# Tuning a nanobody against an archaeal DUF309 protein

A phenylalanine on one of the target's helices was the landmark of this site, with side chains from the starting nanobody's CDR3 loop gathered around its ring. The target was a DUF309 domain-containing protein from Archaea, possibly a single domain of it.

Target sequence: MTDIGNLWSNAILEHNKDEYFEAHELFEDIWLELDDRNEKDIVQTLAQADALAVHLETGNLAAAKRLMRQLPELSQKFPKEYRNINLVEFKLWLTQMISIVPDVDNILQISNIKPPKLLNCRKK

Starting nanobody: QVQLVETGGGLVQPGGSLRLSCTASGFTISKYEMNWVRQAPGKGLEWLSSIRPTLGRITYADSVKGRFTISRDNAKNTLYLQMNSLQPDDTAVYFCARLLIVNGEVYPMYWGQGTQVTVSS

Backbone model:
């Protein structure tokens, strides 16, 4: 049985190293292991947001726009925190991208807008 | 820095077998989904098989299920495709690849030069 905690730690590490493709694959593996629909939706949002980051890096504007078919709905349910990771800045970034990407004509206008780091919630 | 190098292709008669190898450098294949794809002359890219890092989840396209077997050797950082019962329409360039798959859409992220497999009498 795969340890979701290890997958989660590795996905966060890869995301924070700007390895968005690798992070996307790890979030998909977590998605496959989860049973809870709400948790699956959170992880799906992370996976698709990192796929968006990949498309921005590779210059694939059409693919970025196609993600806007599902990301707005996924973003509405996205929480401020999950598994001790603060998601507030990530949600703000995602909301910004959902607002901008549909209307962009040239990928270079947005290719430098990276998702924020995924950081632990503050401890007492 | 990521490299994938496919080898083991060649000419084989119908009904024959080949084993393809794909050696990876710059990343650890056991941590990520690995795929085999092929491109026949004048055709688009066809996905064949995947092996996922955890649980060893393996999937096959219907066209090759039962004839092809994906495997890996983590110590050698190498992916394999055992191909049995080869037929002329298996003739193609074969690639190992890391693919971004989102909402059913496939985007090759890393793949090698490919290895030619020709099935002919």
């Amino acid at each position: 049985m795969t340890d979701i905690g290890n997958l989660w730690s590795n996905a966060i590490l890869e995301h924070n190293k700007d390895e968005y493709f690798e992070a996307h694959e790890l979030f998909e593996d977590i998605w496959l292991e989860l049973d809870d629909r709400n948790e699956k939706d959170i992880v799906q949002t992370l996976a698709q947001a990192d796929a968006l980051a990949v498309h921005l890096e590779t210059g694939n504007l059409a693919a970025a726009k196609r993600l806007m078919r599902q990301l707005p709905e996924l973003s509405q349910k996205f929480p401020k925190e999950y598994r001790n990771i603060n998601l507030v800045e990530f949600k703000l970034w995602l909301t910004q991208m959902i607002s901008i990407v549909p209307d962009v004509d040239n990928i270079l206008q947005i290719s430098n807008i990276k998702p924020p780091k995924l950081l632990n919630c503050r401890k007492k | 820095q990521v490299q994938l190098v496919e080898t083991g292709g060649g000419l084989v008669q119908p009904g024959g077998s080949l084993r393809l190898s794909c050696t990876a450098s710059g990343f650890t294949i056991s941590k990520y989904e690995m795929n085999w794809v092929r491109q026949a002359p004048g055709k688009g890219l066809e996905w064949l098989s995947s092996i996922r890092p955890t649980l060893g989840r393996i999937t096959y396209a219907d066209s090759v299920k039962g004839r092809f077997t994906i495997s890996r050797d983590n110590a050698k950082n190498t992916l394999y495709l055992q191909m049995n019962s080869l037929q002329p329409d298996d003739t193609a360039v074969y690639f190992c690849a890391r693919l971004l798959i989102v909402n059913g859409e496939v985007y090759p992220m890393y793949w090698g030069q490919g290895t030619q497999v020709t099935v002919s009498s």

All structures and effects on binding were computed by a predictive model, not measured. Residues are numbered sequentially along each chain, not by an antibody scheme, and every substitution was in the binder.

## 1. Tyrosine 107 to methionine

Tyr107 in CDR3 lay against the target's His55 and Ala63 and hydrogen-bonded to its Arg66. Our model suggested that methionine here severely hindered recognition of the target. The variant could not be placed reliably, so its contacts were unknown, but methionine lacks the ring and hydroxyl that probably anchored this position.

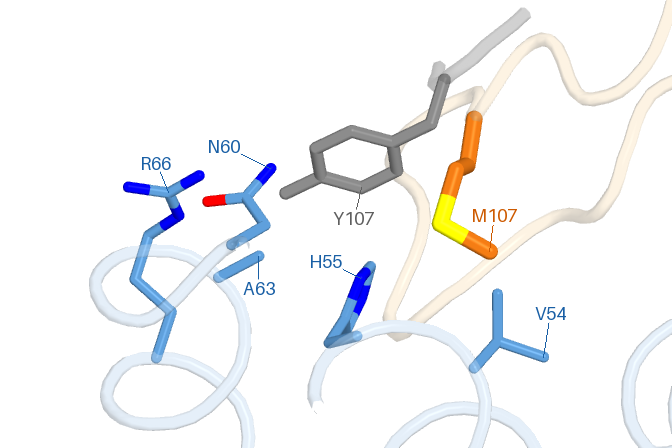
Tyrosine 107 (gray) to methionine (orange), overlaid on the earlier pose, with target His55, Ala63 and Arg66 in blue. Dashes in these pictures mark polar contacts in a single prediction; a bond that most other predictions lack is treated as absent in the text.

## 2. Glutamate 33 to valine

Glu33 in CDR1 sat close to another negative charge, the target's Glu25. With valine included, the binder was predicted to outbind the running best, and the substitution was carried forward. Val33 packed against that glutamate. Relief of repulsion probably outweighed the loss of the salt bridge between binder Arg98 and target Glu25.

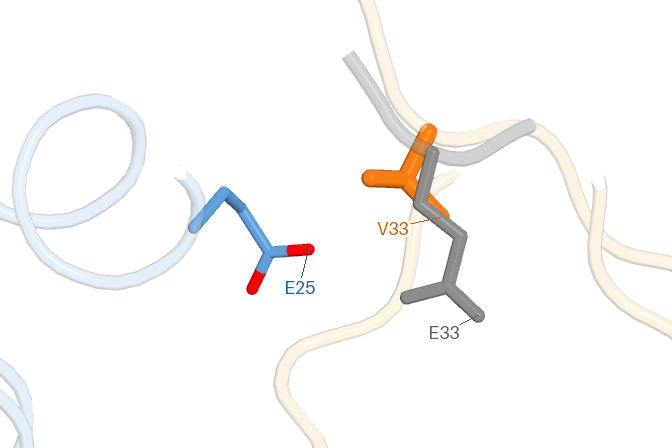
Glutamate 33 to valine, beside target Glu25.

## 3. Leucine 55 to lysine

Leu55 in CDR2 touched the target's Thr2, Asp29 and Glu33. Once lysine was substituted, the modelled interaction was about as strong as in the running best, which stayed in place. Lys55 formed a salt bridge with target Glu33, which binder Thr54 now also touched, while binder Tyr32 left target Glu22. The new charge pair may only have repaid the lost packing.

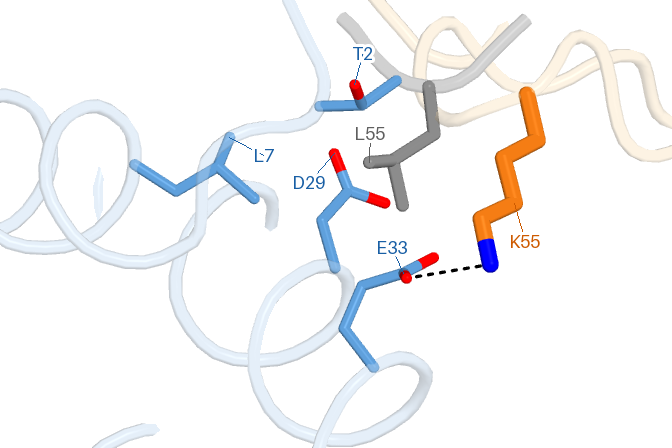
Leucine 55 to lysine, with target Thr2, Leu7, Asp29 and Glu33.

## 4. Tyrosine 32 to lysine

Tyr32 in CDR1 rested against the target's Glu22. Once lysine was adopted, the binder was predicted to bind far more tightly, and this variant became the running best.

Lys32 made a salt bridge with target Glu22. Nearby, target Glu25 gained a backbone hydrogen bond with binder Val33 and recovered its bridge to binder Arg98, although binder Leu55 lost touch with target Thr2. A positive side chain probably suited these neighbouring glutamates much better than a neutral ring.

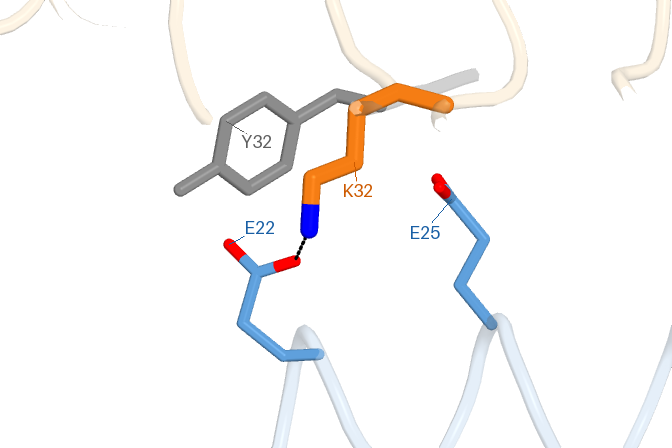
Tyrosine 32 to lysine, beside target Glu22 and Glu25.

## 5. Lysine 32 to asparagine, arginine 52 to asparagine and glutamate 105 to aspartate

Binder Lys32, Arg52 (CDR2) and Glu105 (CDR3) formed salt bridges with target Glu22, Asp29 and Arg66, respectively, and Arg52 also touched target Leu32. Introducing these substitutions sharply decreased the predicted affinity, and no dependable pose emerged. Asparagine carries no charge and aspartate has less reach than glutamate, so the bridges plausibly suffered, but no single substitution could be blamed.

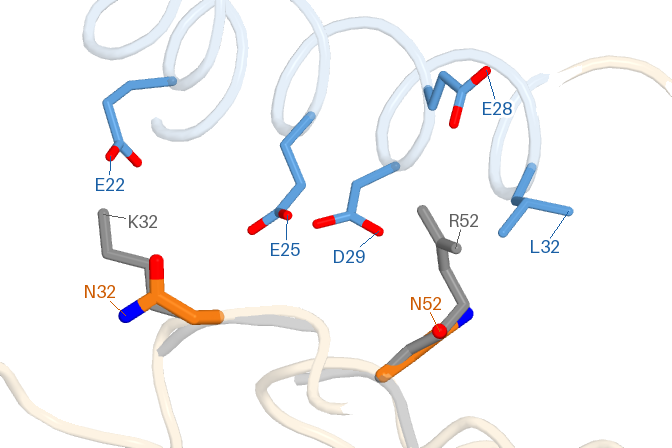
Arginine 52 and lysine 32 to asparagine, overlaid on the earlier pose, near target Glu22, Glu25, Asp29 and Leu32.

## 6. Leucine 55 to lysine

In the design now carrying Lys32, Leu55 had no consistent contact with the target. Of the two, the running best and the lysine variant, neither was predicted to be the better binder, so leucine stayed. Lys55 again paired with target Glu33. Such a bridge may gain little because both charges must give up favourable contact with water.

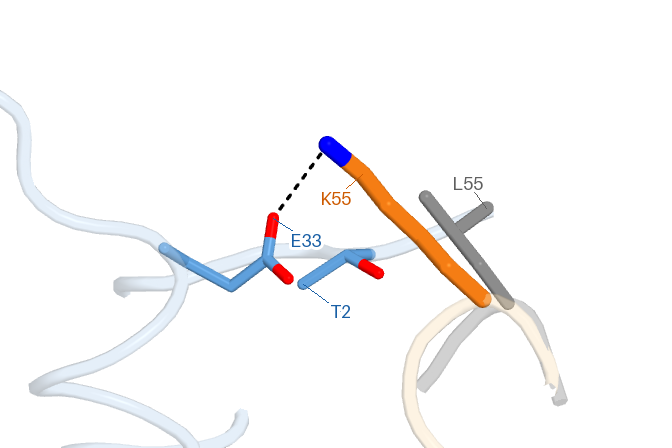
Leucine 55 to lysine, near target Thr2 and Glu33.

## 7. Threonine 54 to valine, leucine 55 to lysine and valine 106 to phenylalanine

Thr54 in CDR2 touched target Glu33, while binder Leu55 and Val106 (CDR3) had no lasting contacts across the interface. Our model suggested that the combination enhanced recognition of the target, and all three substitutions were carried forward.

Val54 nestled against target Thr2, Leu7, Asp29 and Glu33, Lys55 bridged to that same glutamate, and Phe106 found no steady partner. Binder Ile101 also gained a backbone hydrogen bond to target His24. Since Lys55 alone had changed little, valine's broader packing was an attractive explanation, but neither Val54 nor Phe106 was tested separately.

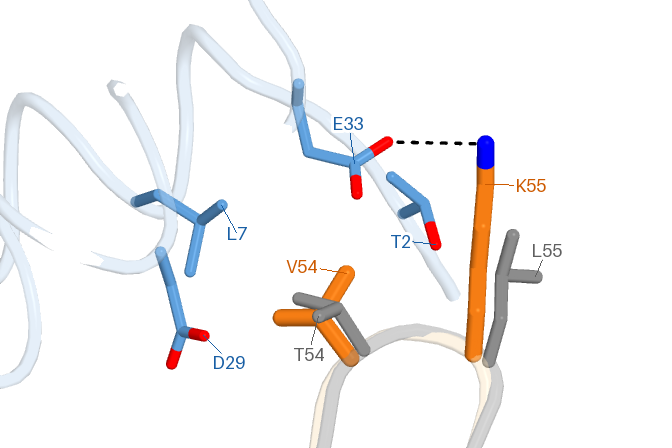
Threonine 54 to valine and leucine 55 to lysine, with target Thr2, Leu7, Asp29 and Glu33.

## 8. Valine 33 to tyrosine

Val33 met target Glu25 through packing and a backbone hydrogen bond. As long as tyrosine was included, the binder was expected to underperform the running best. Tyr33 touched target Glu25 and Asp29 and hydrogen-bonded to the latter, which lost its salt bridge with binder Arg52. The larger side chain seemed to displace a more valuable interaction than it supplied.

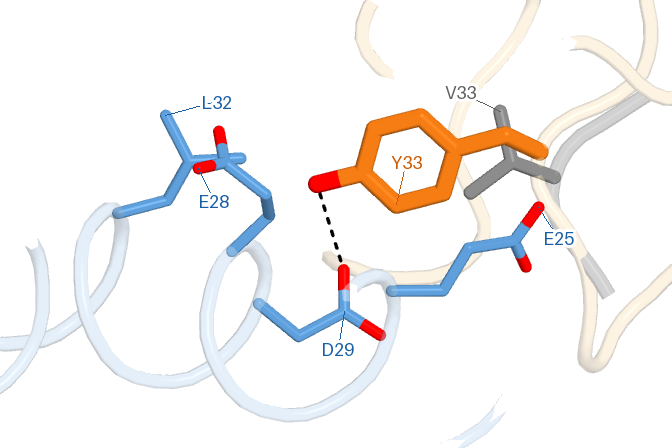
Valine 33 to tyrosine, with target Glu25, Glu28, Asp29 and Leu32.

## 9. Arginine 52 to leucine

Arg52 paired with the target's Asp29 and leaned on its Leu32. Once the change to leucine was made, the modelled interaction was undermined. Leu52 still touched target Leu32 but could not form the bridge. Binder Val33 lost hold of target Glu25 and binder Val54 of target Leu7, and a new bridge from binder Lys32 to target Glu25 apparently did not compensate. Position 52 probably needed charge as well as packing.

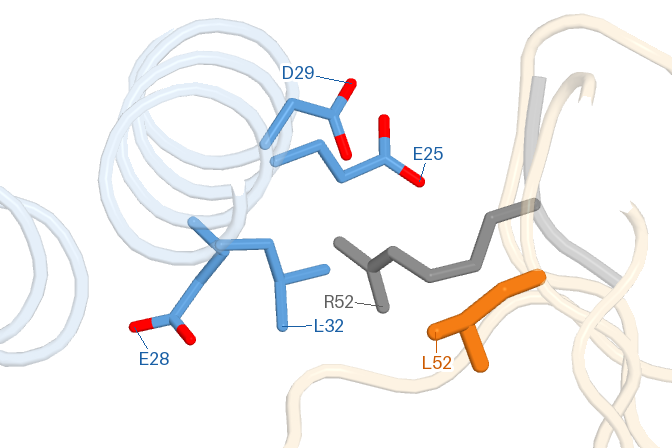
Arginine 52 to leucine, with target Glu25, Glu28, Asp29 and Leu32.

## 10. Isoleucine 58 to lysine

Ile58 in CDR2 made no persistent contact with the target. With lysine in its place, the binder was predicted to bind much as before, and the substitution was not kept. Lys58 also lacked a partner, though binder Arg57 stopped touching target Leu32. Extra positive charge seemed of little use without an acid within reach.

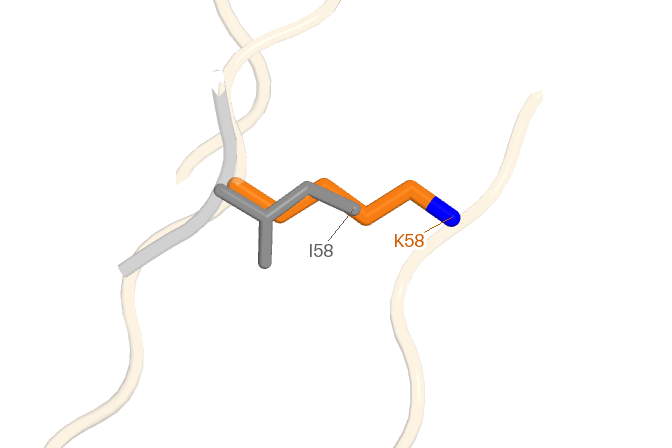
Isoleucine 58 to lysine, with no target residue near enough to draw.

## 11. Arginine 57 to methionine, tyrosine 107 to tryptophan and methionine 109 to asparagine

Arg57 in CDR2 touched target Leu32 and bridged to target Glu33. In CDR3, Tyr107 engaged target His55, Ala63 and Arg66, and Met109 covered target Phe21 and Val54. Introducing the three substitutions greatly decreased the computed affinity, leaving no trustworthy pose. A lost charge, a bulkier ring and a polar group on a hydrophobic patch could each have contributed.

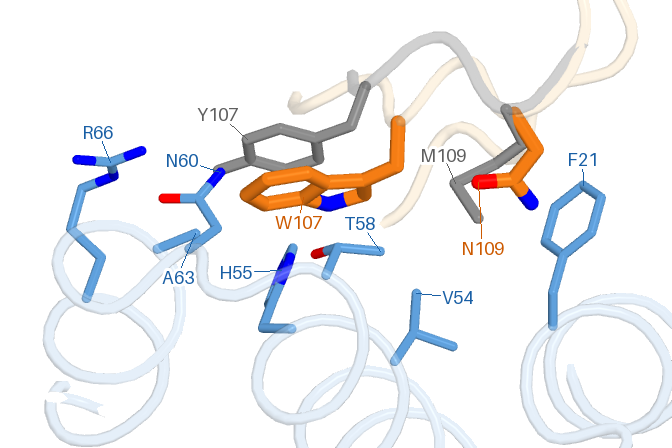
Tyrosine 107 to tryptophan and methionine 109 to asparagine, overlaid on the earlier pose, with target Phe21, Val54, His55, Ala63 and Arg66.

## 12. Leucine 100 to tryptophan

Leu100 in CDR3 sat among the target's Phe21, His24, Ala51 and Val54. Between the running best and the tryptophan variant, the better predicted binder was the running best, by a wide margin. The variant's placement was uncertain, but tryptophan was probably too large for the space that leucine filled.

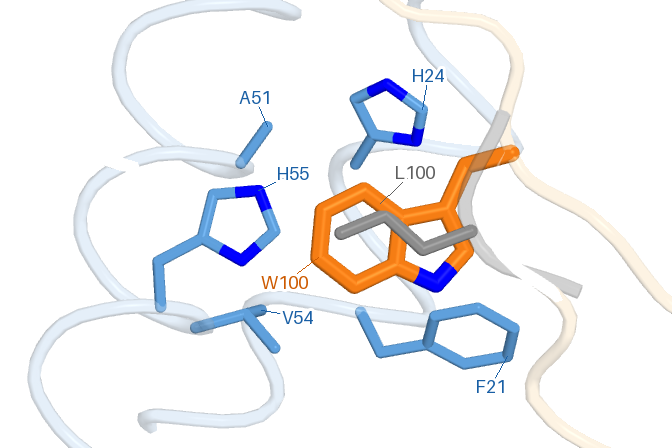
Leucine 100 to tryptophan, with target Phe21, His24, Ala51 and Val54.

## 13. Tyrosine 110 to tryptophan

Tyr110 in CDR3 lay against target Phe21. Our model suggested that tryptophan did not appreciably affect recognition, so tyrosine stayed. Trp110 kept the same contact, implying that either ring could serve here.

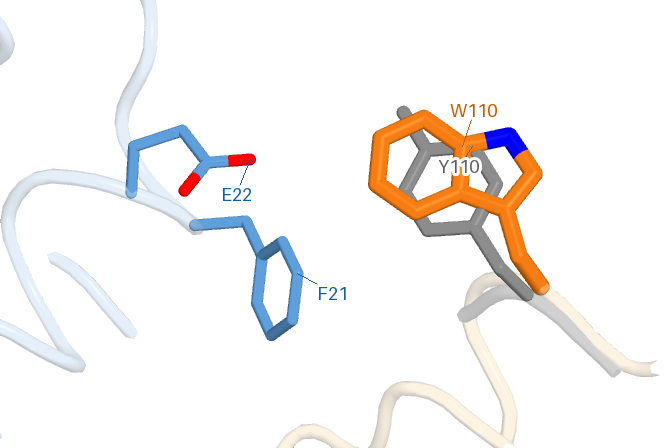
Tyrosine 110 to tryptophan, beside target Phe21 and Glu22.

## 14. Proline 53 to histidine

Pro53 in CDR2 only grazed target Asp29. With histidine included, the binder was expected to track the running best closely, and proline was retained. His53 merely brushed target Thr2, so one marginal contact appeared to replace another.

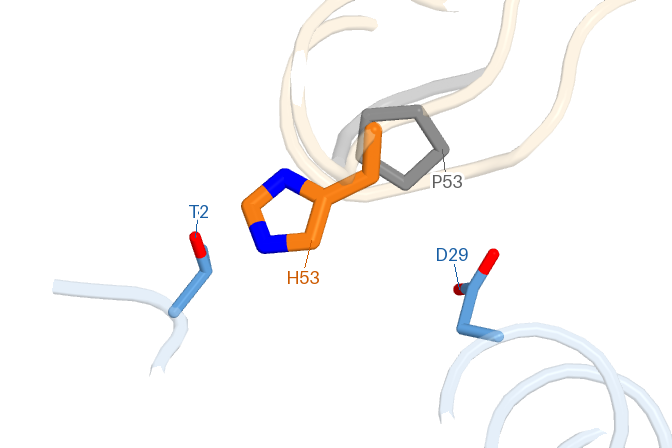
Proline 53 to histidine, near target Thr2 and Asp29.

## 15. Lysine 32 to tyrosine

Lys32 formed a salt bridge with target Glu22. Once the original tyrosine was restored, the predicted interaction weakened. Tyr32 only skimmed target Glu22 and Glu25, and the latter lost its hydrogen bond with binder Val33 and its bridge with binder Arg98. This mirrored variant 4, supporting the idea that lysine also steadied its neighbours' contacts.

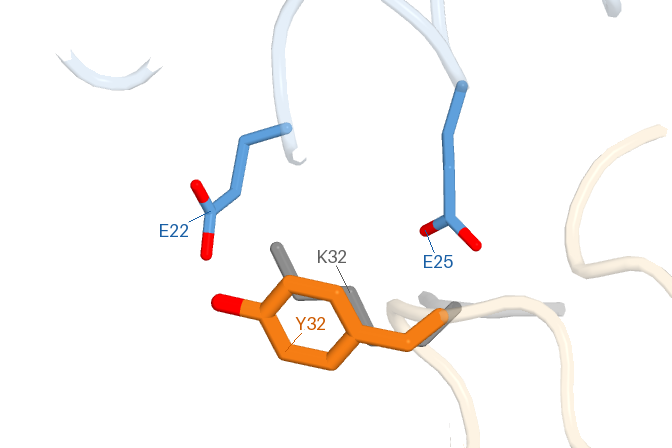
Lysine 32 to tyrosine, beside target Glu22 and Glu25.

## 16. Methionine 109 to isoleucine

Met109 packed against the target's Phe21 and Val54. Once isoleucine was in place, the binder was predicted to bind about as before, and the running best stood. Ile109 touched only target Phe21, while binder Val102 gained contact with target Ala51. Keeping a hydrophobic side chain here may have been enough.

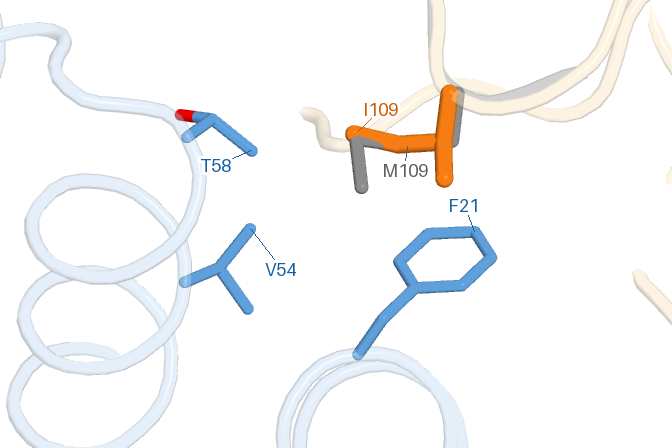
Methionine 109 to isoleucine, with target Phe21, Val54 and Thr58.

## The final design and what the target wants

The overall best was variant 7, predicted to bind far better than the start. It carried tyrosine 32 to lysine, glutamate 33 to valine, threonine 54 to valine, leucine 55 to lysine and valine 106 to phenylalanine.

Final sequence: QVQLVETGGGLVQPGGSLRLSCTASGFTISKKVMNWVRQAPGKGLEWLSSIRPVKGRITYADSVKGRFTISRDNAKNTLYLQMNSLQPDDTAVYFCARLLIVNGEFYPMYWGQGTQVTVSS

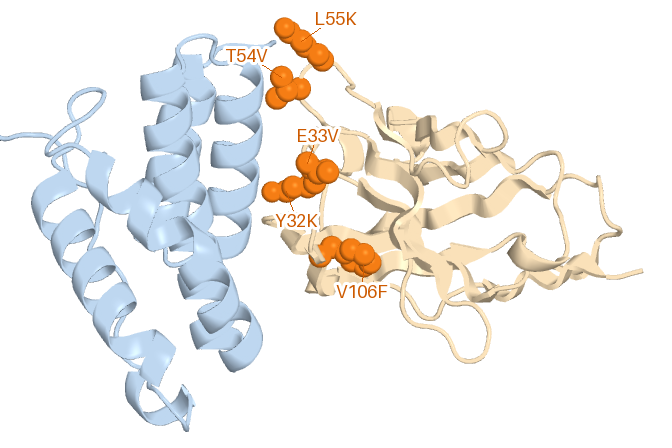
The final complex, with the target pale blue, the binder pale orange and the side chains that differ from the start as orange spheres.

Along the target's acidic stretch of Glu22, Glu25, Asp29 and Glu33, the predictions favoured well-placed positive charges. Binder Lys32 and Arg52 had the clearest support, while Arg57 and Arg98 made bridges that were never tested alone. A small, neutral valine suited binder position 33, and Val54 belonged to a favourable combination. Lysine alone at 55 or 58 added little.

Around target Phe21 and Val54, the predictions favoured hydrophobic binder residues: leucine at 100, methionine or isoleucine at 109, and tyrosine or tryptophan at 110. They also favoured keeping binder Tyr107 against target His55 and Arg66. They argued against glutamate or tyrosine at binder position 33, removing the charge at 32 or 52, tryptophan at 100, and methionine at 107.